User: The target is a YdhG-like domain-containing protein from unclassified Candidatus Dadabacteria.

Target sequence: MTIDEYMAKVPAGRRGRVEEIMGRTRSWFPDARITIRYRIPTFVIGRNWVSVANQKGYVSVYTCSQEHIAPYIEKHPGIKHGTGCLNFRDRDEIDFGDLMEVVSRALTMKKA

Starting antibody Fv, numbered sequentially along each chain: VH: EVQLVESGGVLVKPGGSLKLSCAASGFTFSDYEMSWVRQTPEKRLEWVATIFQDGGKTYYTDDVKGRFTVSRDNARNNLFLQMSHLRSEDTGIYYCSRMDFIPDFEFWGRGTTLTVSS VL: DIQMTQSPTSLSVSVGETVTITCRISENDGDFFAWYQQKEGKSPQLLVYAASNLADGVPSRFSGSGSGTQYSLKINSLQSEDFGNYYCQHGDDISSTFGGGTKVEIK

Backbone model:
């Protein structure tokens, strides 16, 4: 599966948001490899990664650790999240300045 | 320090059964996928099986489907490979390996040797 | 089905020479390619992951490259401790495939 094939399957109402998150990530980290891992778009630097996915109820940004998302959820306590992911519902606004910190942590912090 | 220690390899007759174990330490075991990789007497490396963090998904090379079952005990940090209907082609050194999101084998155990012979 | 061809099967080389080992895959379902070194009597050790990243502690004389269906491992100025077997590996979501191996012998 390619990135284009994935994007073609994203519902039209969600596609713009997925594209914007990916486009900003590409701009912030132009040296990251972009691939499909577990059927979702994933940016990779070394052993570090961040993924962007359309889900049933939201667009998710996945990371491997609570440490990566902590700055965002502290500033935005109403955003749905898991252990290492942010889940943006359609009515949620995305603060891309604060998201940049999450993505930066995911792609540059060494794993413990 | 990441440590992986395999055990249980012995001489077994064809058609026999055997369970291999791997004891893991030095990392949060339940955070990682775990794999078995074997090395034949001809020195070929063959991936055998992978199990997801919670044990909910398992994958096998075609040669072993229906004969081998990978499992894990996250409370005790153990990985297992239950083998049945063993063939001479299953002879080799069996390695336990940790895998993360990147699908490679960064850490390998010392291996345990299985010989399947009449 | 992924078919993988690793070449050459063996090399006889002198210390200081440059060695290149190549793997080709029949189709590319993912971007993750790794290289391993195995010295006699030892477990394999990761050298290169995700095509071009050196694993921790691997000397800079090793490098990986490639994309799509062809990948290479290069050893610049080979040292006596570099002899042994080398393997490529492709990994995807549900499976993993190793190359057939390359035996590197000191001439």
């Amino acid at each position: 599966m390619t990135i284009d094939e994935y994007m073609a399957k994203v519902p039209a109402g969600r596609r713009g948001r997925v594209e914007e998150i990916m486009g900003r990530t590409r701009s912030w980290f132009p040296d990251a490899r972009i691939t499909i891992r577990y059927r979702i778009p994933t940016f990779v630097i070394g052993r570090n990664w961040v993924s962007v996915a359309n889900q049933k109820g939201y667009v998710s940004v996945y990371t491997c650790s609570q440490e990566h998302i902590a700055p965002y959820i502290e500033k935005h306590p109403g955003i749905k999240h898991g252990t290492g992911c942010l889940n943006f519902r359609d009515r949620d606004e995305i603060d891309f300045g604060d998201l940049m910190e999450v993505v930066s942590r995911a792609l540059t912090m060494k794993k413990a | 320090e990441v440590q992986l220690v395999e055990s249980g390899g012995v001489l077994v007759k064809p058609g026999g059964s055997l369970k291999l174990s791997c004891a893991a330490s030095g990392f949060t075991f339940s955070d990682y996928e775990m794999s078995w990789v074997r090395q034949t007497p001809e020195k070929r490396l063959e991936w055998v099986a992978t199990i997801f963090q919670d044990g909910g998904k398992t994958y096998y090379t075609d040669d072993v489907k229906g004969r081998f079952t990978v499992s894990r005990d996250n409370a005790r940090n153990n990985l297992f490979l239950q083998m049945s209907h063993l063939r001479s082609e299953d002879t080799g050194i069996y390695y336990c390996s940790r895998m993360d999101f990147i699908p490679d084998f960064e850490f390998w155990g010392r291996g345990t040797t299985l010989t399947v012979s009449s | 089905d992924i078919q993988m061809t690793q070449s050459p099967t063996s090399l006889s080389v002198s210390v200081g020479e440059t060695v290149t080992i190549t793997c080709r895959i029949s189709e590319n379902d993912g971007d993750f390619f790794a290289w391993y070194q195995q010295k006699e009597g030892k477990s394999p050790q990761l050298l290169v992951y995700a095509a071009s990243n050196l694993a921790d502690g691997v000397p800079s004389r090793f490098s990986g490259s490639g994309s799509g269906t062809q990948y290479s491992l290069k050893i610049n100025s080979l040292q006596s401790e570099d002899f042994g077997n080398y393997y490529c590996q492709h990994g995807d979501d549900i499976s993993s495939t190793f190359g057939g191996g390359t035996k590197v012998e000191i001439k």

All structures and binding outcomes here are computed, not measured in an assay.

Do heavy-chain F52M and light-chain F32Y improve recognition of the target?

Expert: No, predicted recognition worsens sharply. Heavy-chain F52 rests against target Y38, and light-chain F32 against target T35 and R37. The candidate has no reliable pose, and either the lost ring or the added hydroxyl could be responsible.

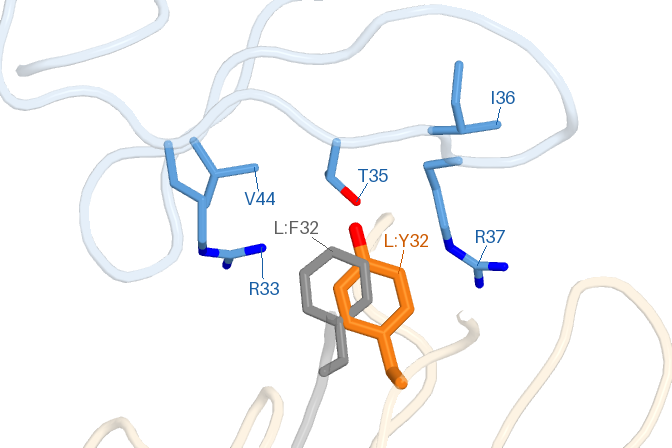
Light-chain F32Y near target T35 and R37, with the old side chain gray, the new one orange and target residues blue. Here and below, any dashes link polar atoms that lie close in one sampled model; only those that persist from model to model count as bonds in the text.

User: Before I order heavy-chain P103L with E106D, do they hurt binding?

Expert: Yes, predicted binding suffers badly. In CDR-H3, P103 lies against target R37 and E106 forms a salt bridge with target R47. The model cannot place this candidate confidently, perhaps because leucine loosens the loop or aspartate falls short.

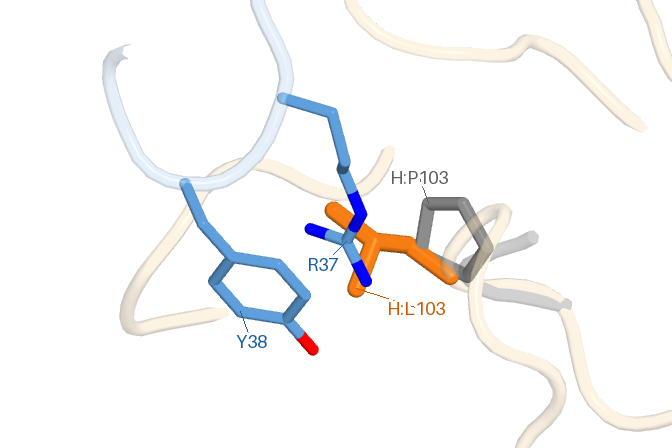
Heavy-chain P103L overlaid on the earlier pose, beside target R37 and Y38.

User: Rate light-chain D92F as positive, negative or null for affinity.

Expert: Strongly negative, the predictions say. D92 in CDR-L3 makes a backbone hydrogen bond to target R37. Phenylalanine could keep that bond in principle, so the contact alone does not explain why the pose becomes uncertain.

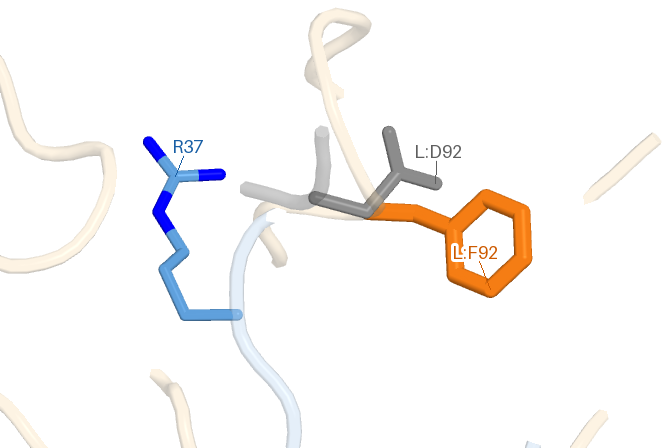
Light-chain D92F overlaid on the earlier pose, beside target R37.

User: What happens to binding with light-chain D31K and A51R?

Expert: It is predicted to get much weaker, with no dependable pose. D31 sits against target R33, while A51 has no stable contact. Adding two positive charges may repel this arginine-rich surface.

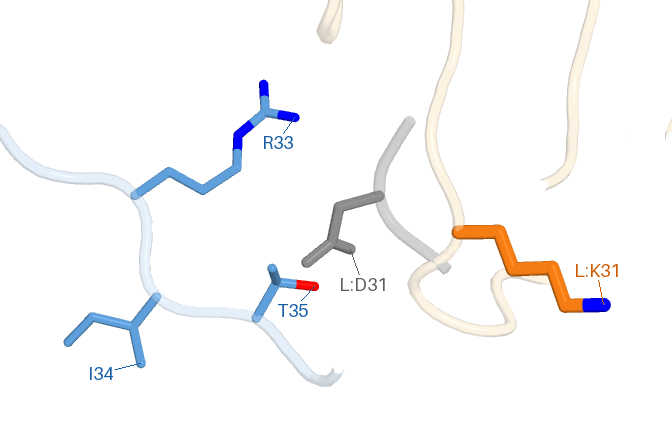
Light-chain D31K overlaid on the earlier pose, near target R33, I34 and T35.

User: What would you anticipate from heavy-chain F52A with Q53K?

Expert: A predicted improvement, making this the running best. In CDR-H2, A52 gives up phenylalanine's contact with target Y38, and position 53 has no lasting contact before or after. Light-chain D31 gains a backbone hydrogen bond to target T35, while heavy-chain E33 and D100 lose their bonds to target Y38 and K111. These contacts do not explain the gain, and neither mutation can be credited alone.

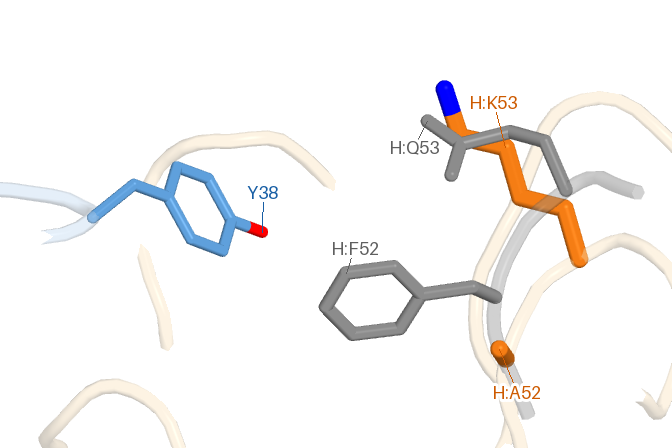
Heavy-chain F52A and Q53K with target Y38.

User: Should I prioritize light-chain D29Y?

Expert: No, predicted binding falls. D29 in CDR-L1 grazes target M1 and I36, whereas tyrosine finds no consistent contact. Heavy-chain E33 regains its bond to target Y38, but light-chain D31 loses its bond to target T35, suggesting that the loop shifts.

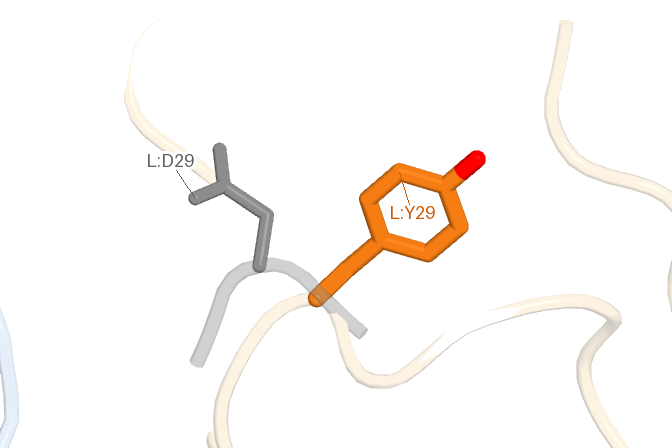
Light-chain D29Y, with the old binder overlaid on the new pose and no target residue near enough to draw.

User: Does light-chain D31F improve recognition?

Expert: Yes, predicted recognition improves, and this becomes the running best. Aspartate has a salt bridge to target R33 and a backbone hydrogen bond to target T35. Phenylalanine trades these for packing across target R33, T35 and V44, and covering that partly nonpolar strand surface is probably worth more than the charge. Heavy-chain D100 also recovers its bridge to target K111, though light-chain F32 leaves target V44.

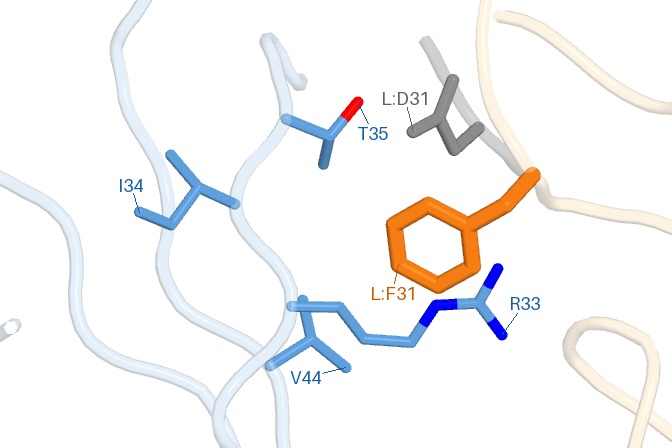
Light-chain D31F with target R33, I34, T35 and V44.

User: Before I order heavy-chain F101I, does it hurt binding?

Expert: Yes, predicted binding suffers greatly. F101 in CDR-H3 nestles among target R37, Y38, T42 and W49, with a backbone hydrogen bond to R37. Isoleucine keeps all these contacts, though light-chain F31 slips off target V44. A flat ring probably fits between the arginine and the aromatics better than a branched chain.

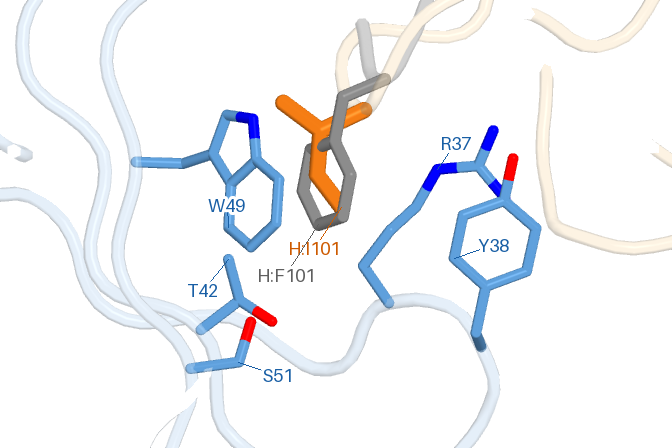
Heavy-chain F101I among target R37, Y38, T42 and W49.

User: How do you rate light-chain D93I for affinity?

Expert: Strongly negative in the model. D93 forms a salt bridge with target R37 and hydrogen bonds to the backbone of target Y38 and R39. Isoleucine's side chain can do neither, which likely explains why no convincing pose emerges.

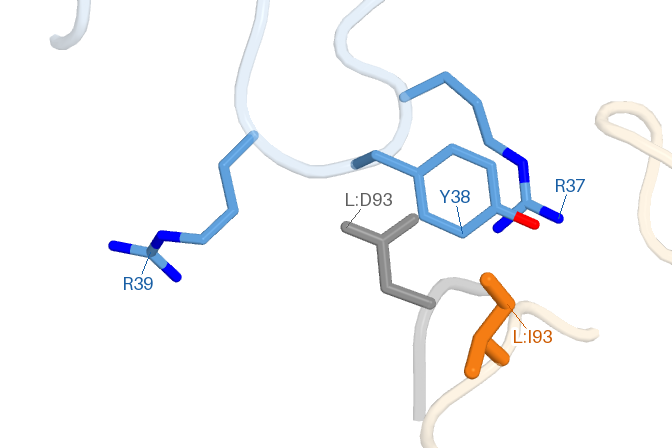
Light-chain D93I overlaid on the earlier pose, beside target R37, Y38 and R39.

User: What happens if we go with light-chain F32M?

Expert: Predicted binding gets far weaker, and the pose becomes unreliable. F32 lies across target T35 and R37. Methionine is also hydrophobic, but presumably lacks the rigid, flat face that suits an arginine.

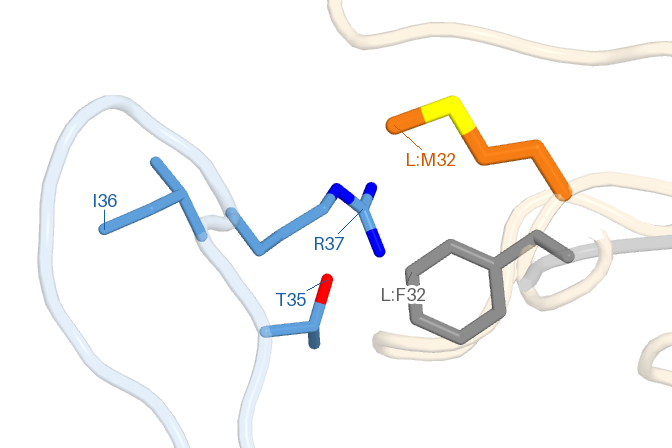
Light-chain F32M near target T35, I36 and R37.

User: What would you expect from heavy-chain F101M with light-chain D93F?

Expert: A steep predicted decline, without a trustworthy pose. The candidate removes both the ring against target R37 and W49 and the carboxylate that pairs with R37. Each position has already proved sensitive alone, so both may contribute.

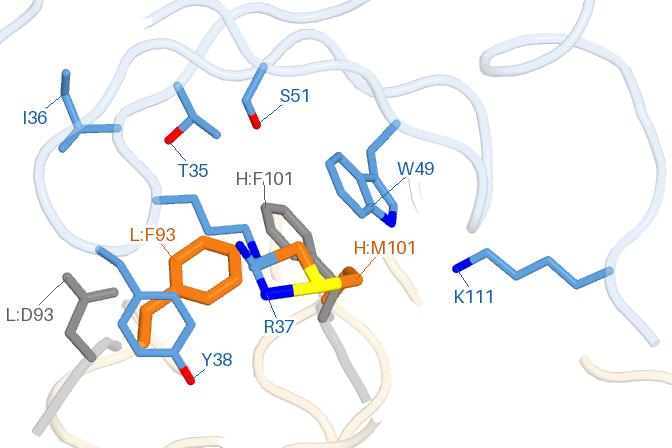
Heavy-chain F101M and light-chain D93F near target R37, Y38 and W49.

User: Should I prioritize light-chain G30N with S52E?

Expert: Yes, predicted binding rises, and both mutations join the running best. S52 in CDR-L2 only brushes target R33, whereas glutamate's longer, negative side chain forms a salt bridge with it. N30, like the glycine, just skims target T35, and light-chain D29 gains a hydrogen bond to the backbone of target M1. The bridge is a plausible cause, but neither mutation is tested alone.

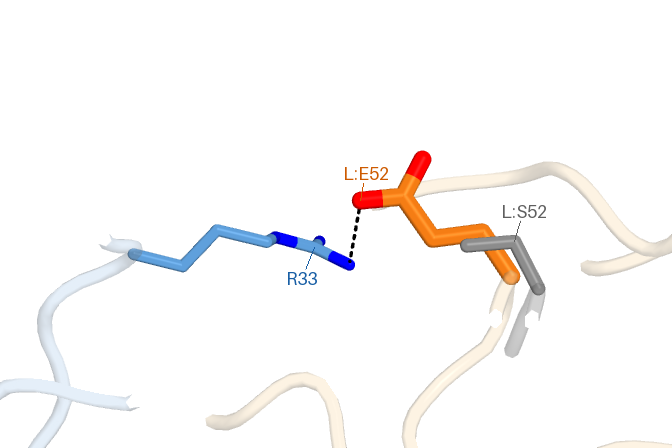
Light-chain S52E beside target R33.

User: Do heavy-chain I102V and light-chain Y49Q improve recognition?

Expert: No, predicted recognition is far worse, and placement is uncertain. I102 lightly touches target R37, V44, G46 and R47, while framework Y49 rests on target G46 and R47. Both replacements are smaller and may leave that loop poorly covered.

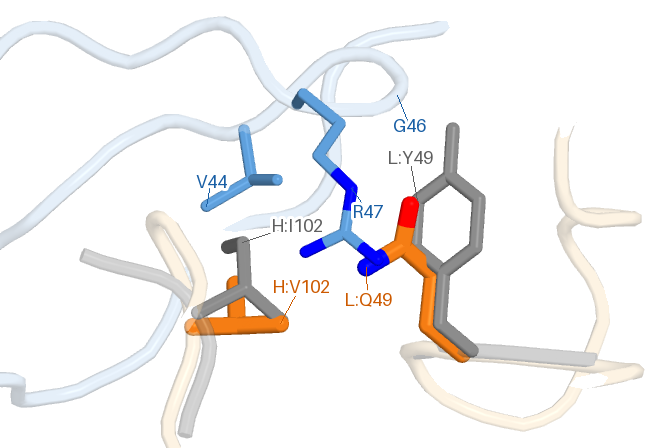
Heavy-chain I102V and light-chain Y49Q overlaid on the earlier pose, near target V44, G46 and R47.

User: Before I order heavy-chain F101L with light-chain Y49Q, do they hurt binding?

Expert: Yes, severely, by prediction. Two rings disappear, one from beside target R37 and W49, the other from target G46 and R47, and no credible pose remains. Y49Q never appears alone, so its share is unclear.

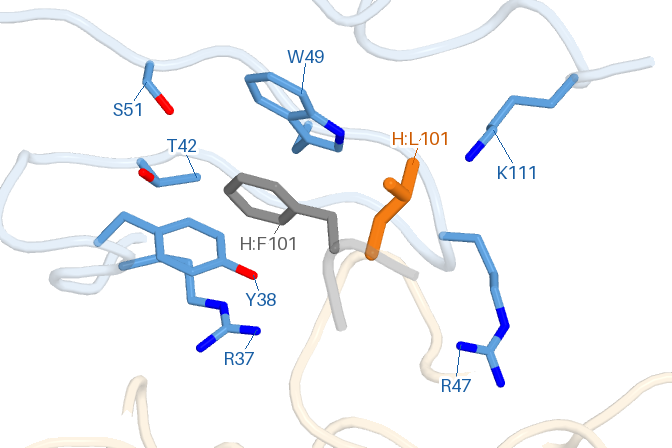
Heavy-chain F101L overlaid on the earlier pose, among target R37, Y38, T42 and W49.

User: Rate heavy-chain D100E with D104E for affinity.

Expert: Strongly negative, as computed, with no settled pose. D100 pairs with target K111, and D104 with target R47. Glutamate keeps the charge but adds a carbon, suggesting that length matters at one or both positions.

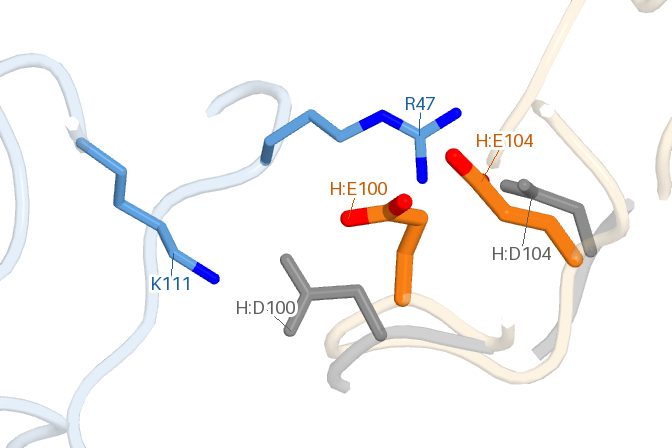
Heavy-chain D100E and D104E overlaid on the earlier pose, near target R47 and K111.

User: What happens to binding with heavy-chain F101G?

Expert: It gets much weaker in the model. Glycine keeps the backbone bond to target R37 but loses all the ring's packing, and heavy-chain P103 and light-chain D93 lose their hold on R37. Heavy-chain D31 and D100 gain backbone bonds to target K111 and R47, while heavy-chain K53 comes close to the like-charged K111. The ring appears to organize its surroundings.

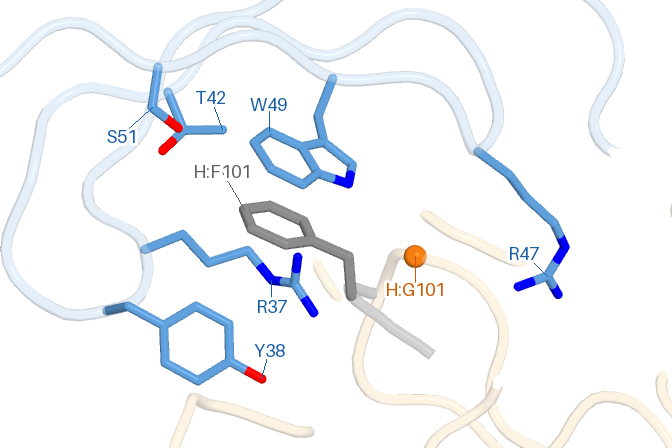
Heavy-chain F101G among target R37, Y38, T42 and W49.

User: What would you anticipate from heavy-chain D100Q with I102N?

Expert: A large predicted decline, with the pose in doubt. Glutamine cannot keep the salt bridge to target K111, and asparagine puts a polar group where isoleucine skims target V44. Either could be costly.

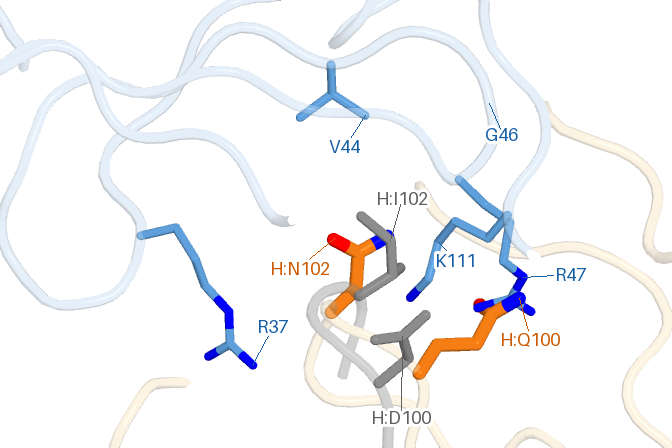
Heavy-chain D100Q and I102N overlaid on the earlier pose, near target V44, R47 and K111.

User: Should I prioritize light-chain F31M with A50D?

Expert: No, predicted binding falls. M31 swaps the ring's packing on target R33, T35 and V44 for a backbone bond to R33. D50 replaces alanine's backbone bond to R33 with a salt bridge, and light-chain N30 also bonds to R33. However, light-chain E52, D93 and D29 lose their bonds to target R33, R37 and M1, respectively. The new acid may simply displace E52 as the arginine's partner.

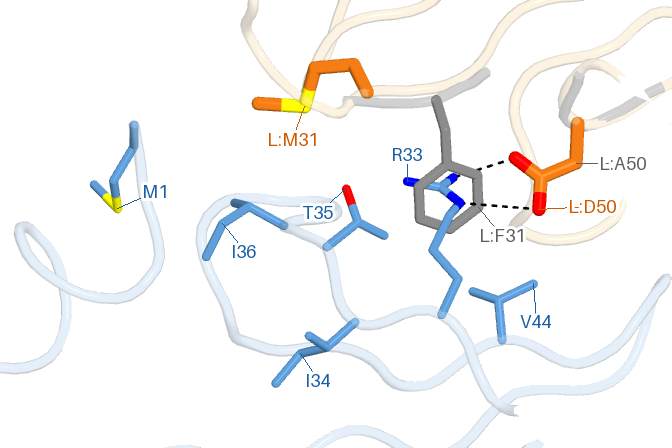
Light-chain F31M and A50D near target R33, T35 and V44.

User: Which design is best overall, and what does this target want?

Expert: The best carries heavy-chain F52A and Q53K with light-chain G30N, D31F and S52E. It has a confident modelled interface and far better predicted binding than the start.

Its sequence is: VH: EVQLVESGGVLVKPGGSLKLSCAASGFTFSDYEMSWVRQTPEKRLEWVATIAKDGGKTYYTDDVKGRFTVSRDNARNNLFLQMSHLRSEDTGIYYCSRMDFIPDFEFWGRGTTLTVSS VL: DIQMTQSPTSLSVSVGETVTITCRISENDNFFFAWYQQKEGKSPQLLVYAAENLADGVPSRFSGSGSGTQYSLKINSLQSEDFGNYYCQHGDDISSTFGGGTKVEIK

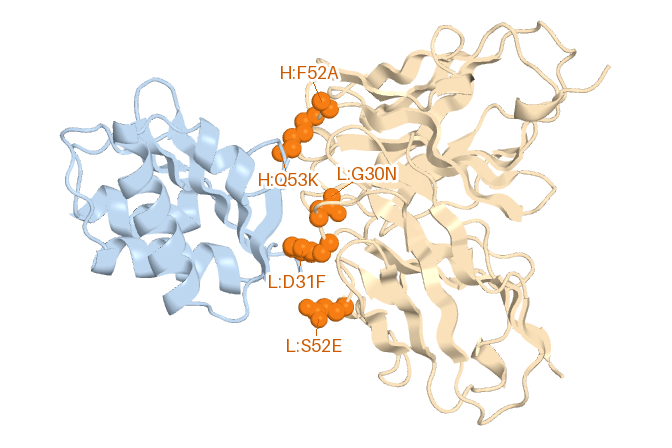
The final complex, with the target pale blue, the binder pale orange and side chains that differ from the start as orange spheres.

The predictions favor aromatic rings on the target's strands and acids facing its positive charges. Target R37 is the hub, held by phenylalanines at heavy-chain 101 and light-chain 32 and by light-chain D92 and D93. Another phenylalanine, at light-chain 31, covers target R33, T35 and V44.

With less certainty, since these change only in pairs, they favor light-chain E52 for target R33 and heavy-chain D100 for target K111. The same goes for heavy-chain D104 and E106 and light-chain Y49 around target R47, and for keeping heavy-chain I102 and P103. Heavy-chain 52 does not need its ring.

The predictions disfavor aliphatic or glycine substitutes for the central rings, bulky uncharged residues at light-chain 29, 92 or 93, and probably extra positive charge near target R33 or altered lengths for the CDR-H3 acids.